Client: How does this starting nanobody sit on its target, a DUF3572 family protein from Alphaproteobacteria?

Target: MVSSFCAYSLIFFQGLISRMTQGSIKNSDEAETLALEVLQFVLADEVLQGRFMSITGITPIDFRQAVHEKEFLGGVLDFLLGNETDLLKFCEEYQIDPEQPSIARRLLPGYTNSD

Starting design: QVQLQESGGGLVAAGGSLRLSCAASGNTFIIGSYGWYRQAPGKERELVASISKGGLPIYADSVKGRFTISRDNAKNTVYLAMASLKPEDTAVYYCAASTTVLAFIRSPAPAAADYWGQGTQVTVSS

Here is the predicted structure of the unmutated complex.
């Protein structure tokens, strides 16, 4: 009972967050939220997951801590931005303006060559 | 509307191996991730392993290198291969599932799960 209620609340908040990010992303908290949505997109697909781990070098042992780190989440956005087909598919599925992931990237640490 | 059924528990000597299975049925396409939890008498239920829809495995420190989680998407089945078993691994093992891909990565708490199996007893004799 309690577990089911909490899970429904989490699903509702995640859906609400997706709809709220259809607008312009303004701060690092919103950028983190978008990066977590991207990570869900990646980890739902075996091919994307495999490519993500290959490119980033992250191992499964690191993931639980990494999902709380803004530098890692910036890297998740880098992965998406590095492939236009994946970027457009993510944005269509999550109803996100295609400009928002690059905007979000600049709000998270580790962004280079454009500072 | 998702049912989970564990099997493969039993009694095994220390140092031995077991493989647990969890068969999912019903509306299984909504499942984003699976977890294996265990609960020893008098203790809280703890996450020992999880696997995302894409196949990413995550382990608790206490079982790393000894346990392997895997899934067979065609059979809607998740496995927990347990090797080098210790008496402290004695517990009821529960299969869990969440509709959220990141659920068990973001939190090990039982509240992360949307669906539970009935549990299967694993007893490791010393």

Consultant: All the structures and binding changes here are computed, not measured, and numbering is sequential along each chain. In the binder's CDR2, S52 and G54 hydrogen bond to the target's Q49 and L43 backbone, while L56 rests against target L43, M53, P60 and F63. In CDR3, V101 and L102 cover the target helix around Q40, and I105 meets target F63 and V67. Each mutant is compared with the parent, the best design so far.

Client: What about V to Y at position 101 with P to S at position 110?

Consultant: That ranks far lower. Binder V101 fits against target Q40, L43 and A44, whereas P110 has no lasting contact. The mutant cannot be placed reliably. Tyrosine may be too bulky, though the substitutions are not separated.

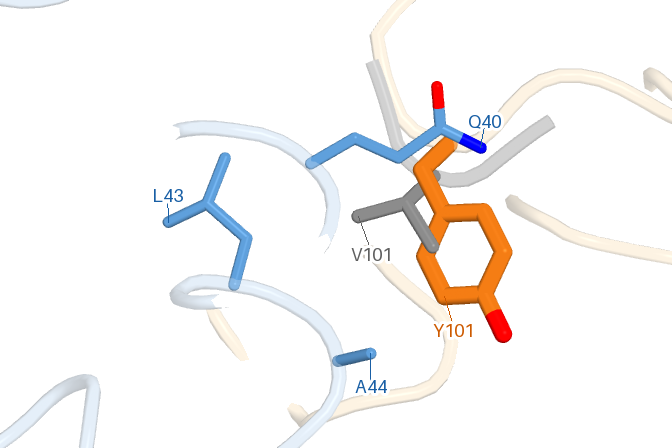
V to Y at position 101 beside target Q40, L43 and A44, with the old side chain gray, the new one orange and the target's residues blue. These views use one predicted model apiece and draw its polar contacts as dashes; the description keeps to bonds found in a majority of the models.

Client: And R to L at position 106 with S to T at position 107?

Consultant: This mutant is predicted to bind better and becomes the parent. Binder R106 only grazes the target, but leucine lies against target Y8 and V67, and its backbone hydrogen bonds to H68. Binder T107 brushes target F5, and V101 gains a backbone hydrogen bond to target Q40. Leucine plausibly suits this nonpolar patch, but either substitution could contribute.

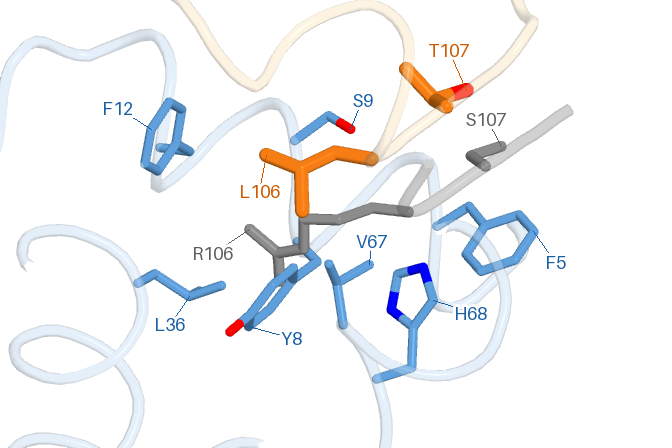
R to L at position 106 and S to T at position 107, near target F5, Y8, V67 and H68.

Client: What of I to R at position 58, A to E at 103, I to T at 105 and L to R at 106?

Consultant: The predicted effect is strongly negative. No dependable pose emerges. Binder I58, I105 and L106 offer nonpolar surfaces to target residues including P60, F63 and V67, which polar replacements probably match poorly.

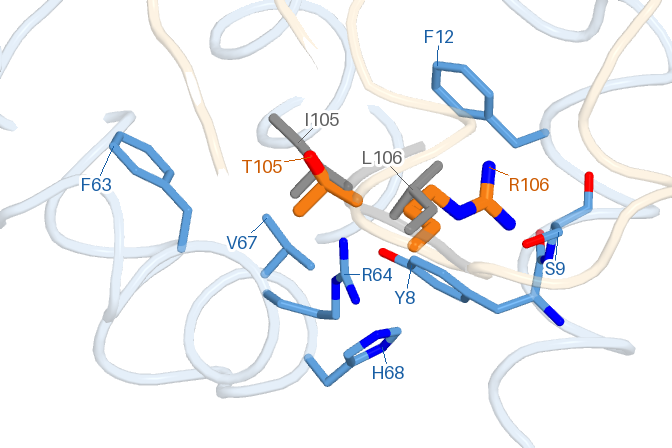
L to R at position 106 and I to T at position 105, overlaid on the parent's pose near target Y8, F63 and V67.

Client: How about I to D at position 58 with T to S at position 100?

Consultant: It ranks lower. Binder residue 58 trades packing against target P60 for a salt bridge to R64, and residue 100 trades contact with target F13 for a hydrogen bond to Q40. CDR2 also loses contacts with target A44, Q49 and M53, and the new polar bonds apparently do not compensate.

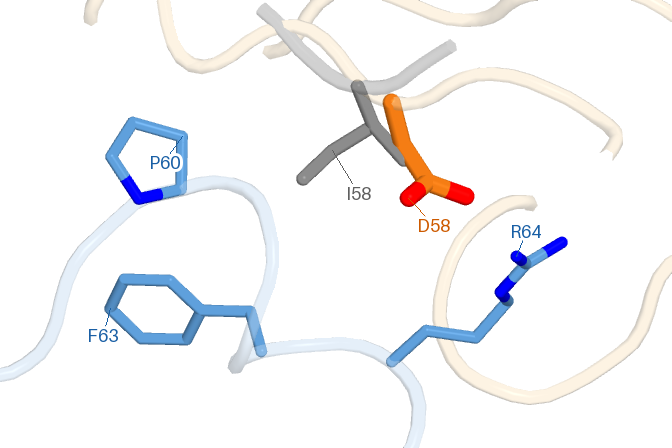
I to D at position 58, with target P60, F63 and R64.

Client: And L to G at position 102?

Consultant: That is computed to be highly unfavorable. Binder L102 nestles against target L36, L39 and Q40. Glycine removes the side chain and leaves the pose uncertain, suggesting that leucine is a hydrophobic anchor.

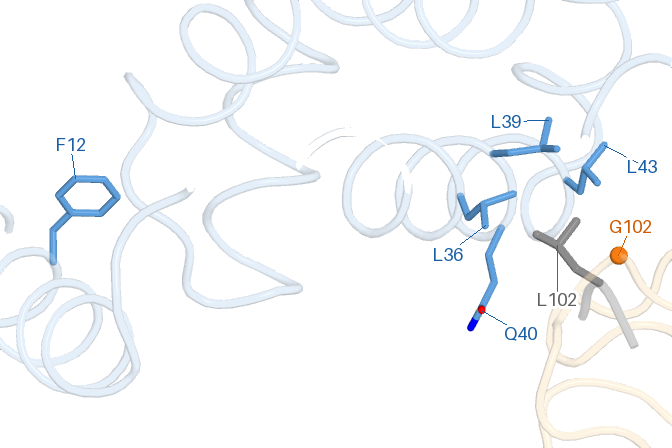
L to G at position 102, near target L36, L39 and Q40.

Client: What does S to T at position 52 do?

Consultant: It ranks higher and is carried forward. Threonine keeps the hydrogen bonds to target Q49 and the L43 backbone while adding packing against L43. Its extra methyl probably improves the fit, although binder L106 loses its bond to target H68.

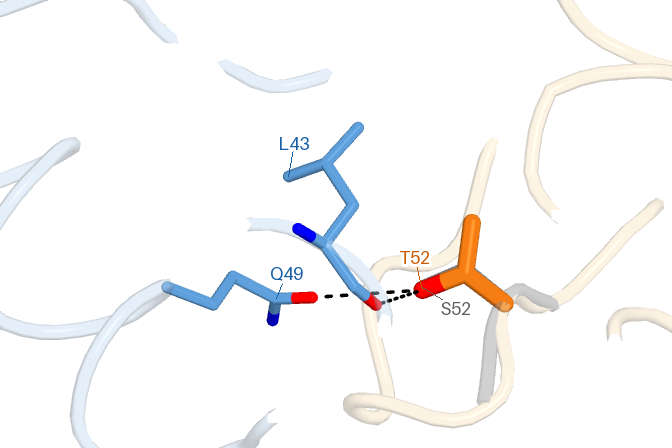
S to T at position 52, beside target L43 and Q49.

Client: What about F to D at position 29, I to Y at 30, G to L at 54 and L to F at 102?

Consultant: Predicted binding is far worse. The mutant has no trustworthy placement. In the parent, F29 and I30 make no stable contact, but G54 bonds backbone to backbone with target L43, and L102 sits against the same helix. Crowding at either site is plausible.

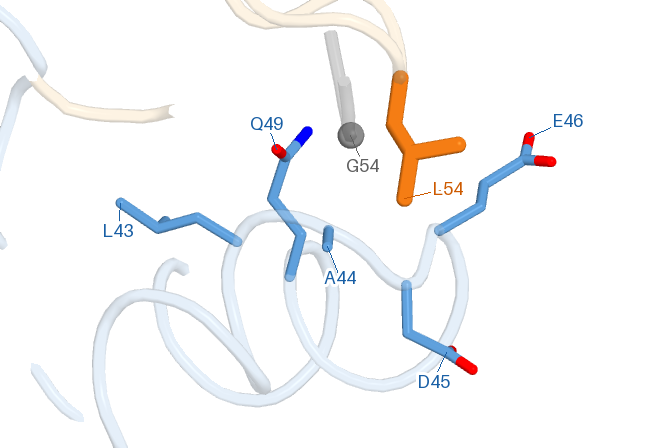
G to L at position 54, near target L43, A44 and Q49.

Client: And T to I at position 52?

Consultant: The mutant ranks far lower. Isoleucine still touches target L43 but lacks a hydroxyl, and the hydrogen bonds to L43 and Q49 disappear. That loss seems to outweigh a new contact between binder L106 and target L36.

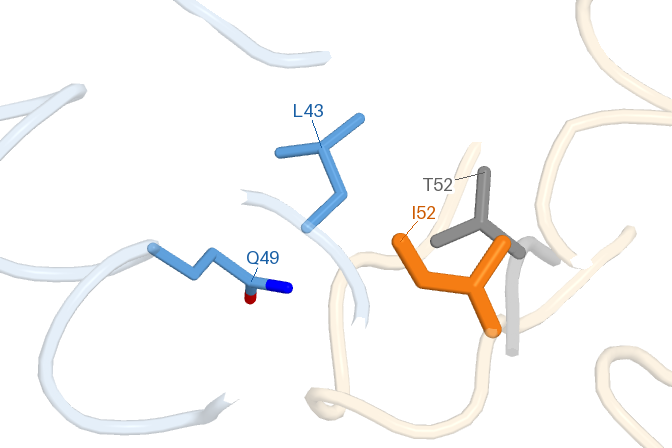
T to I at position 52, beside target L43 and Q49.

Client: How do G to A at position 54, I to L at 58, T to D at 100 and P to D at 108 fare?

Consultant: Their predicted effect is negative. Binder A54 touches target A44 but lacks glycine's backbone bond to L43, and binder T52 loses its hold on target L43 and Q49. Binder L58 still meets target P60, D100 remains marginal, and D108 loosens the contact with target R64. Alanine may disturb CDR2, but its effect is not isolated.

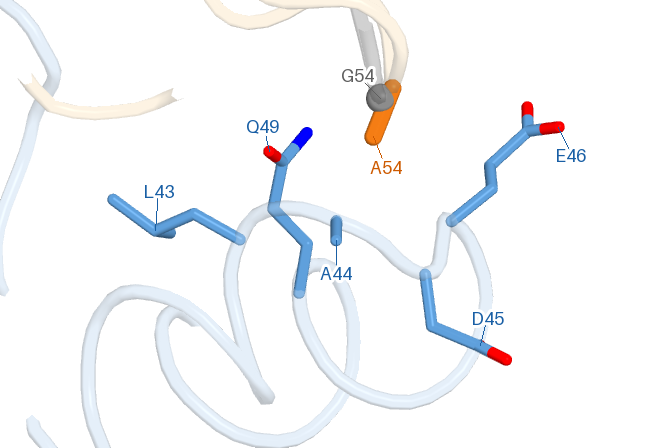
G to A at position 54, near target L43, A44 and Q49.

Client: And A to S at position 109?

Consultant: It ranks about the same, so the parent stays. Neither side chain consistently reaches the target.

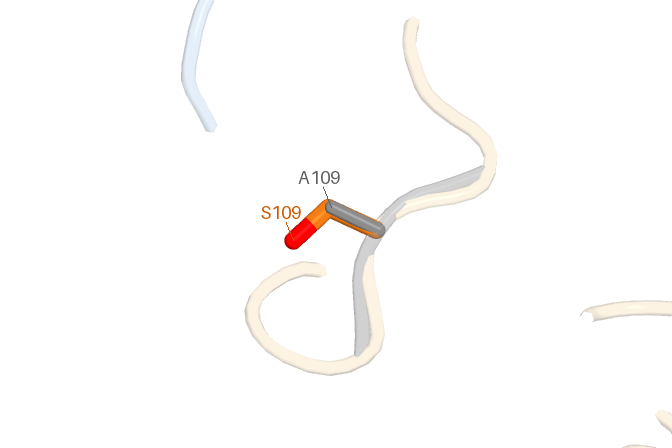
A to S at position 109, with no target residue close enough to draw.

Client: What of P to H at position 57, L to Y at 102, I to V at 105 and P to I at 108?

Consultant: Together they are computed to be very unfavorable. With no credible pose, the cause is uncertain, but reshaping binder L102 and I105 could spoil their fit around target L39 and F63.

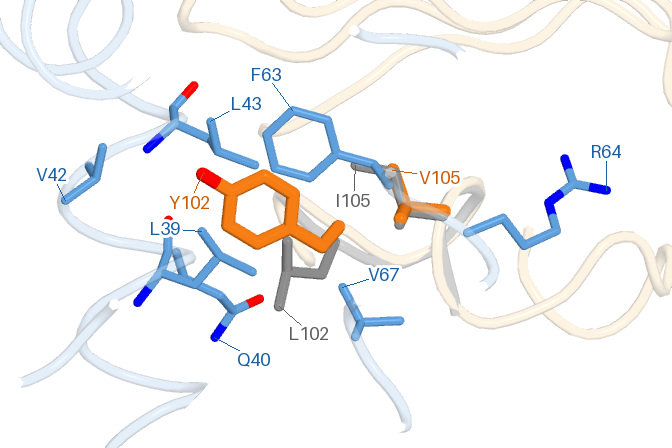
L to Y at position 102 and I to V at position 105, overlaid on the parent's pose near target L39, Q40, F63 and V67.

Client: How about T to K at position 52 with P to D at position 108?

Consultant: This pair is predicted to bind far worse. Lysine keeps threonine's contacts, but the pose moves: binder K53 leaves target A44, and G54 loses its bonds to target L43 and Q49. Binder D108 only skims target R64. Lysine's length may displace the loop, though aspartate could share responsibility.

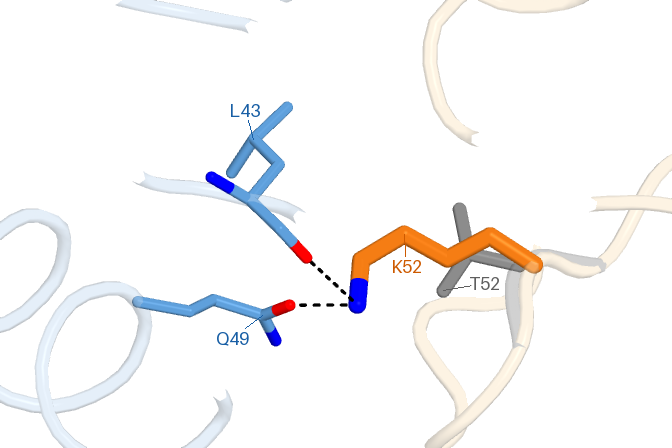
T to K at position 52, beside target L43 and Q49.

Client: And I to R at position 30, Y to S at 59, P to Q at 108 and A to S at 109?

Consultant: The predicted effect is positive, making this the parent. Binder Q108 lies against target R64 as proline does, while S59 brushes target I61 and binder I58 gains packing there. Binder R30 and S109 make no stable contact. These modest changes do not clearly explain the gain.

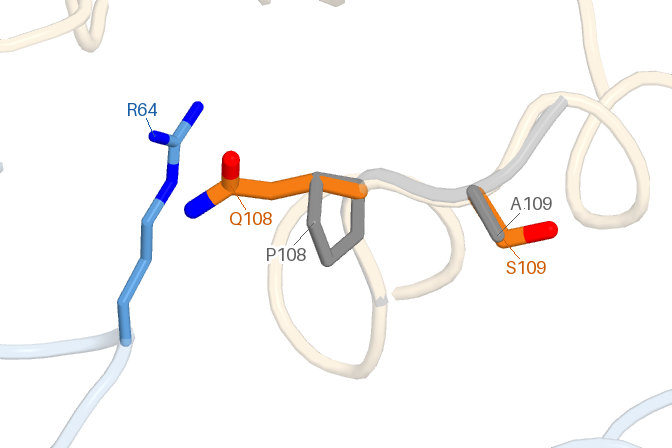
P to Q at position 108 and A to S at position 109, with target R64.

Client: What does I to T at position 105 do alone?

Consultant: It ranks far lower. Threonine still meets target F63 and V67, but no longer R64. The binder shifts, with I58 leaving target P60 and I61, and L56 losing its packing against target Q49. This nonpolar patch appears to need isoleucine's larger hydrophobic surface.

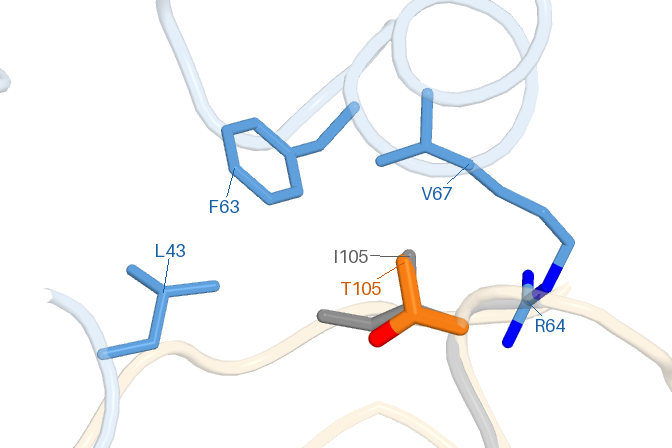
I to T at position 105, near target F63, R64 and V67.

Client: And V to M at position 101?

Consultant: Binding is predicted to be much worse. Methionine retains valine's contacts with target Q40, L43 and A44, and binder I58 loses touch with target I61. That hardly explains so large a drop, though a compact side chain may fit better.

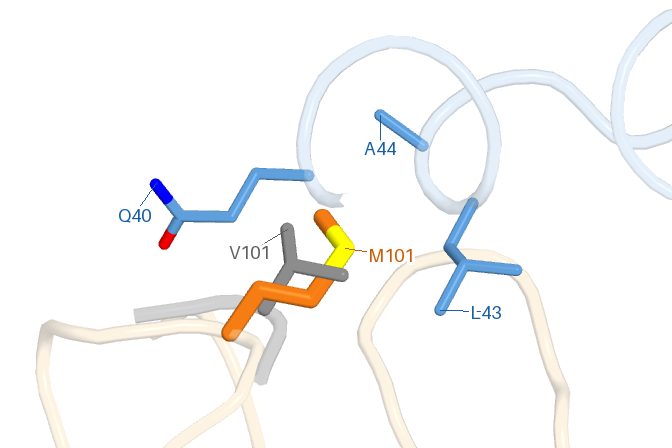
V to M at position 101, beside target Q40, L43 and A44.

Client: Which design is best overall?

Consultant: The current parent, which ranks far higher than the start and has a confidently predicted interface. Its substitutions give it R30, T52, S59, L106, T107, Q108 and S109.

Final design: QVQLQESGGGLVAAGGSLRLSCAASGNTFRIGSYGWYRQAPGKERELVASITKGGLPISADSVKGRFTISRDNAKNTVYLAMASLKPEDTAVYYCAASTTVLAFILTQSPAAADYWGQGTQVTVSS

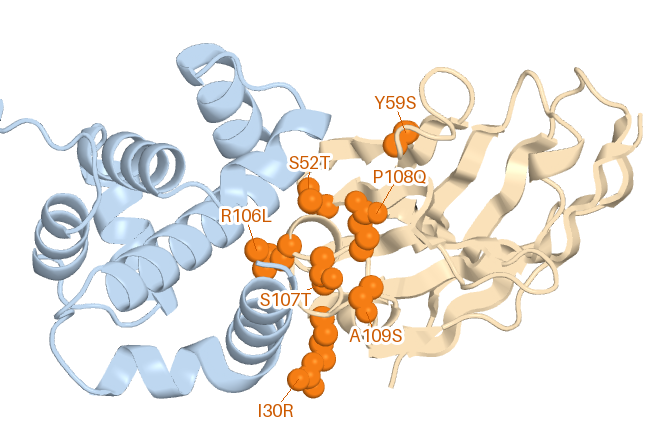
The final complex, with the target pale blue, the binder pale orange and side chains that differ from the start as orange spheres.

Client: So what does this target want from a binder?

Consultant: In CDR2, the predictions favor a small hydrogen-bonding side chain at 52, preferably threonine, and glycine at 54 to engage target L43 and Q49, with nonpolar L56 and I58 around target P60. In CDR3, they favor compact V101 and hydrophobic L102 against the target's Q40 helix, I105 against target F63 and V67, and the pairing of L106 with T107.

They disfavor losing the hydroxyl at 52, enlarging 101, stripping the side chain from 102 or putting threonine at 105. Charge at 58, bulk at 54 and aromatics at 102 also look risky, although those appear only alongside other substitutions.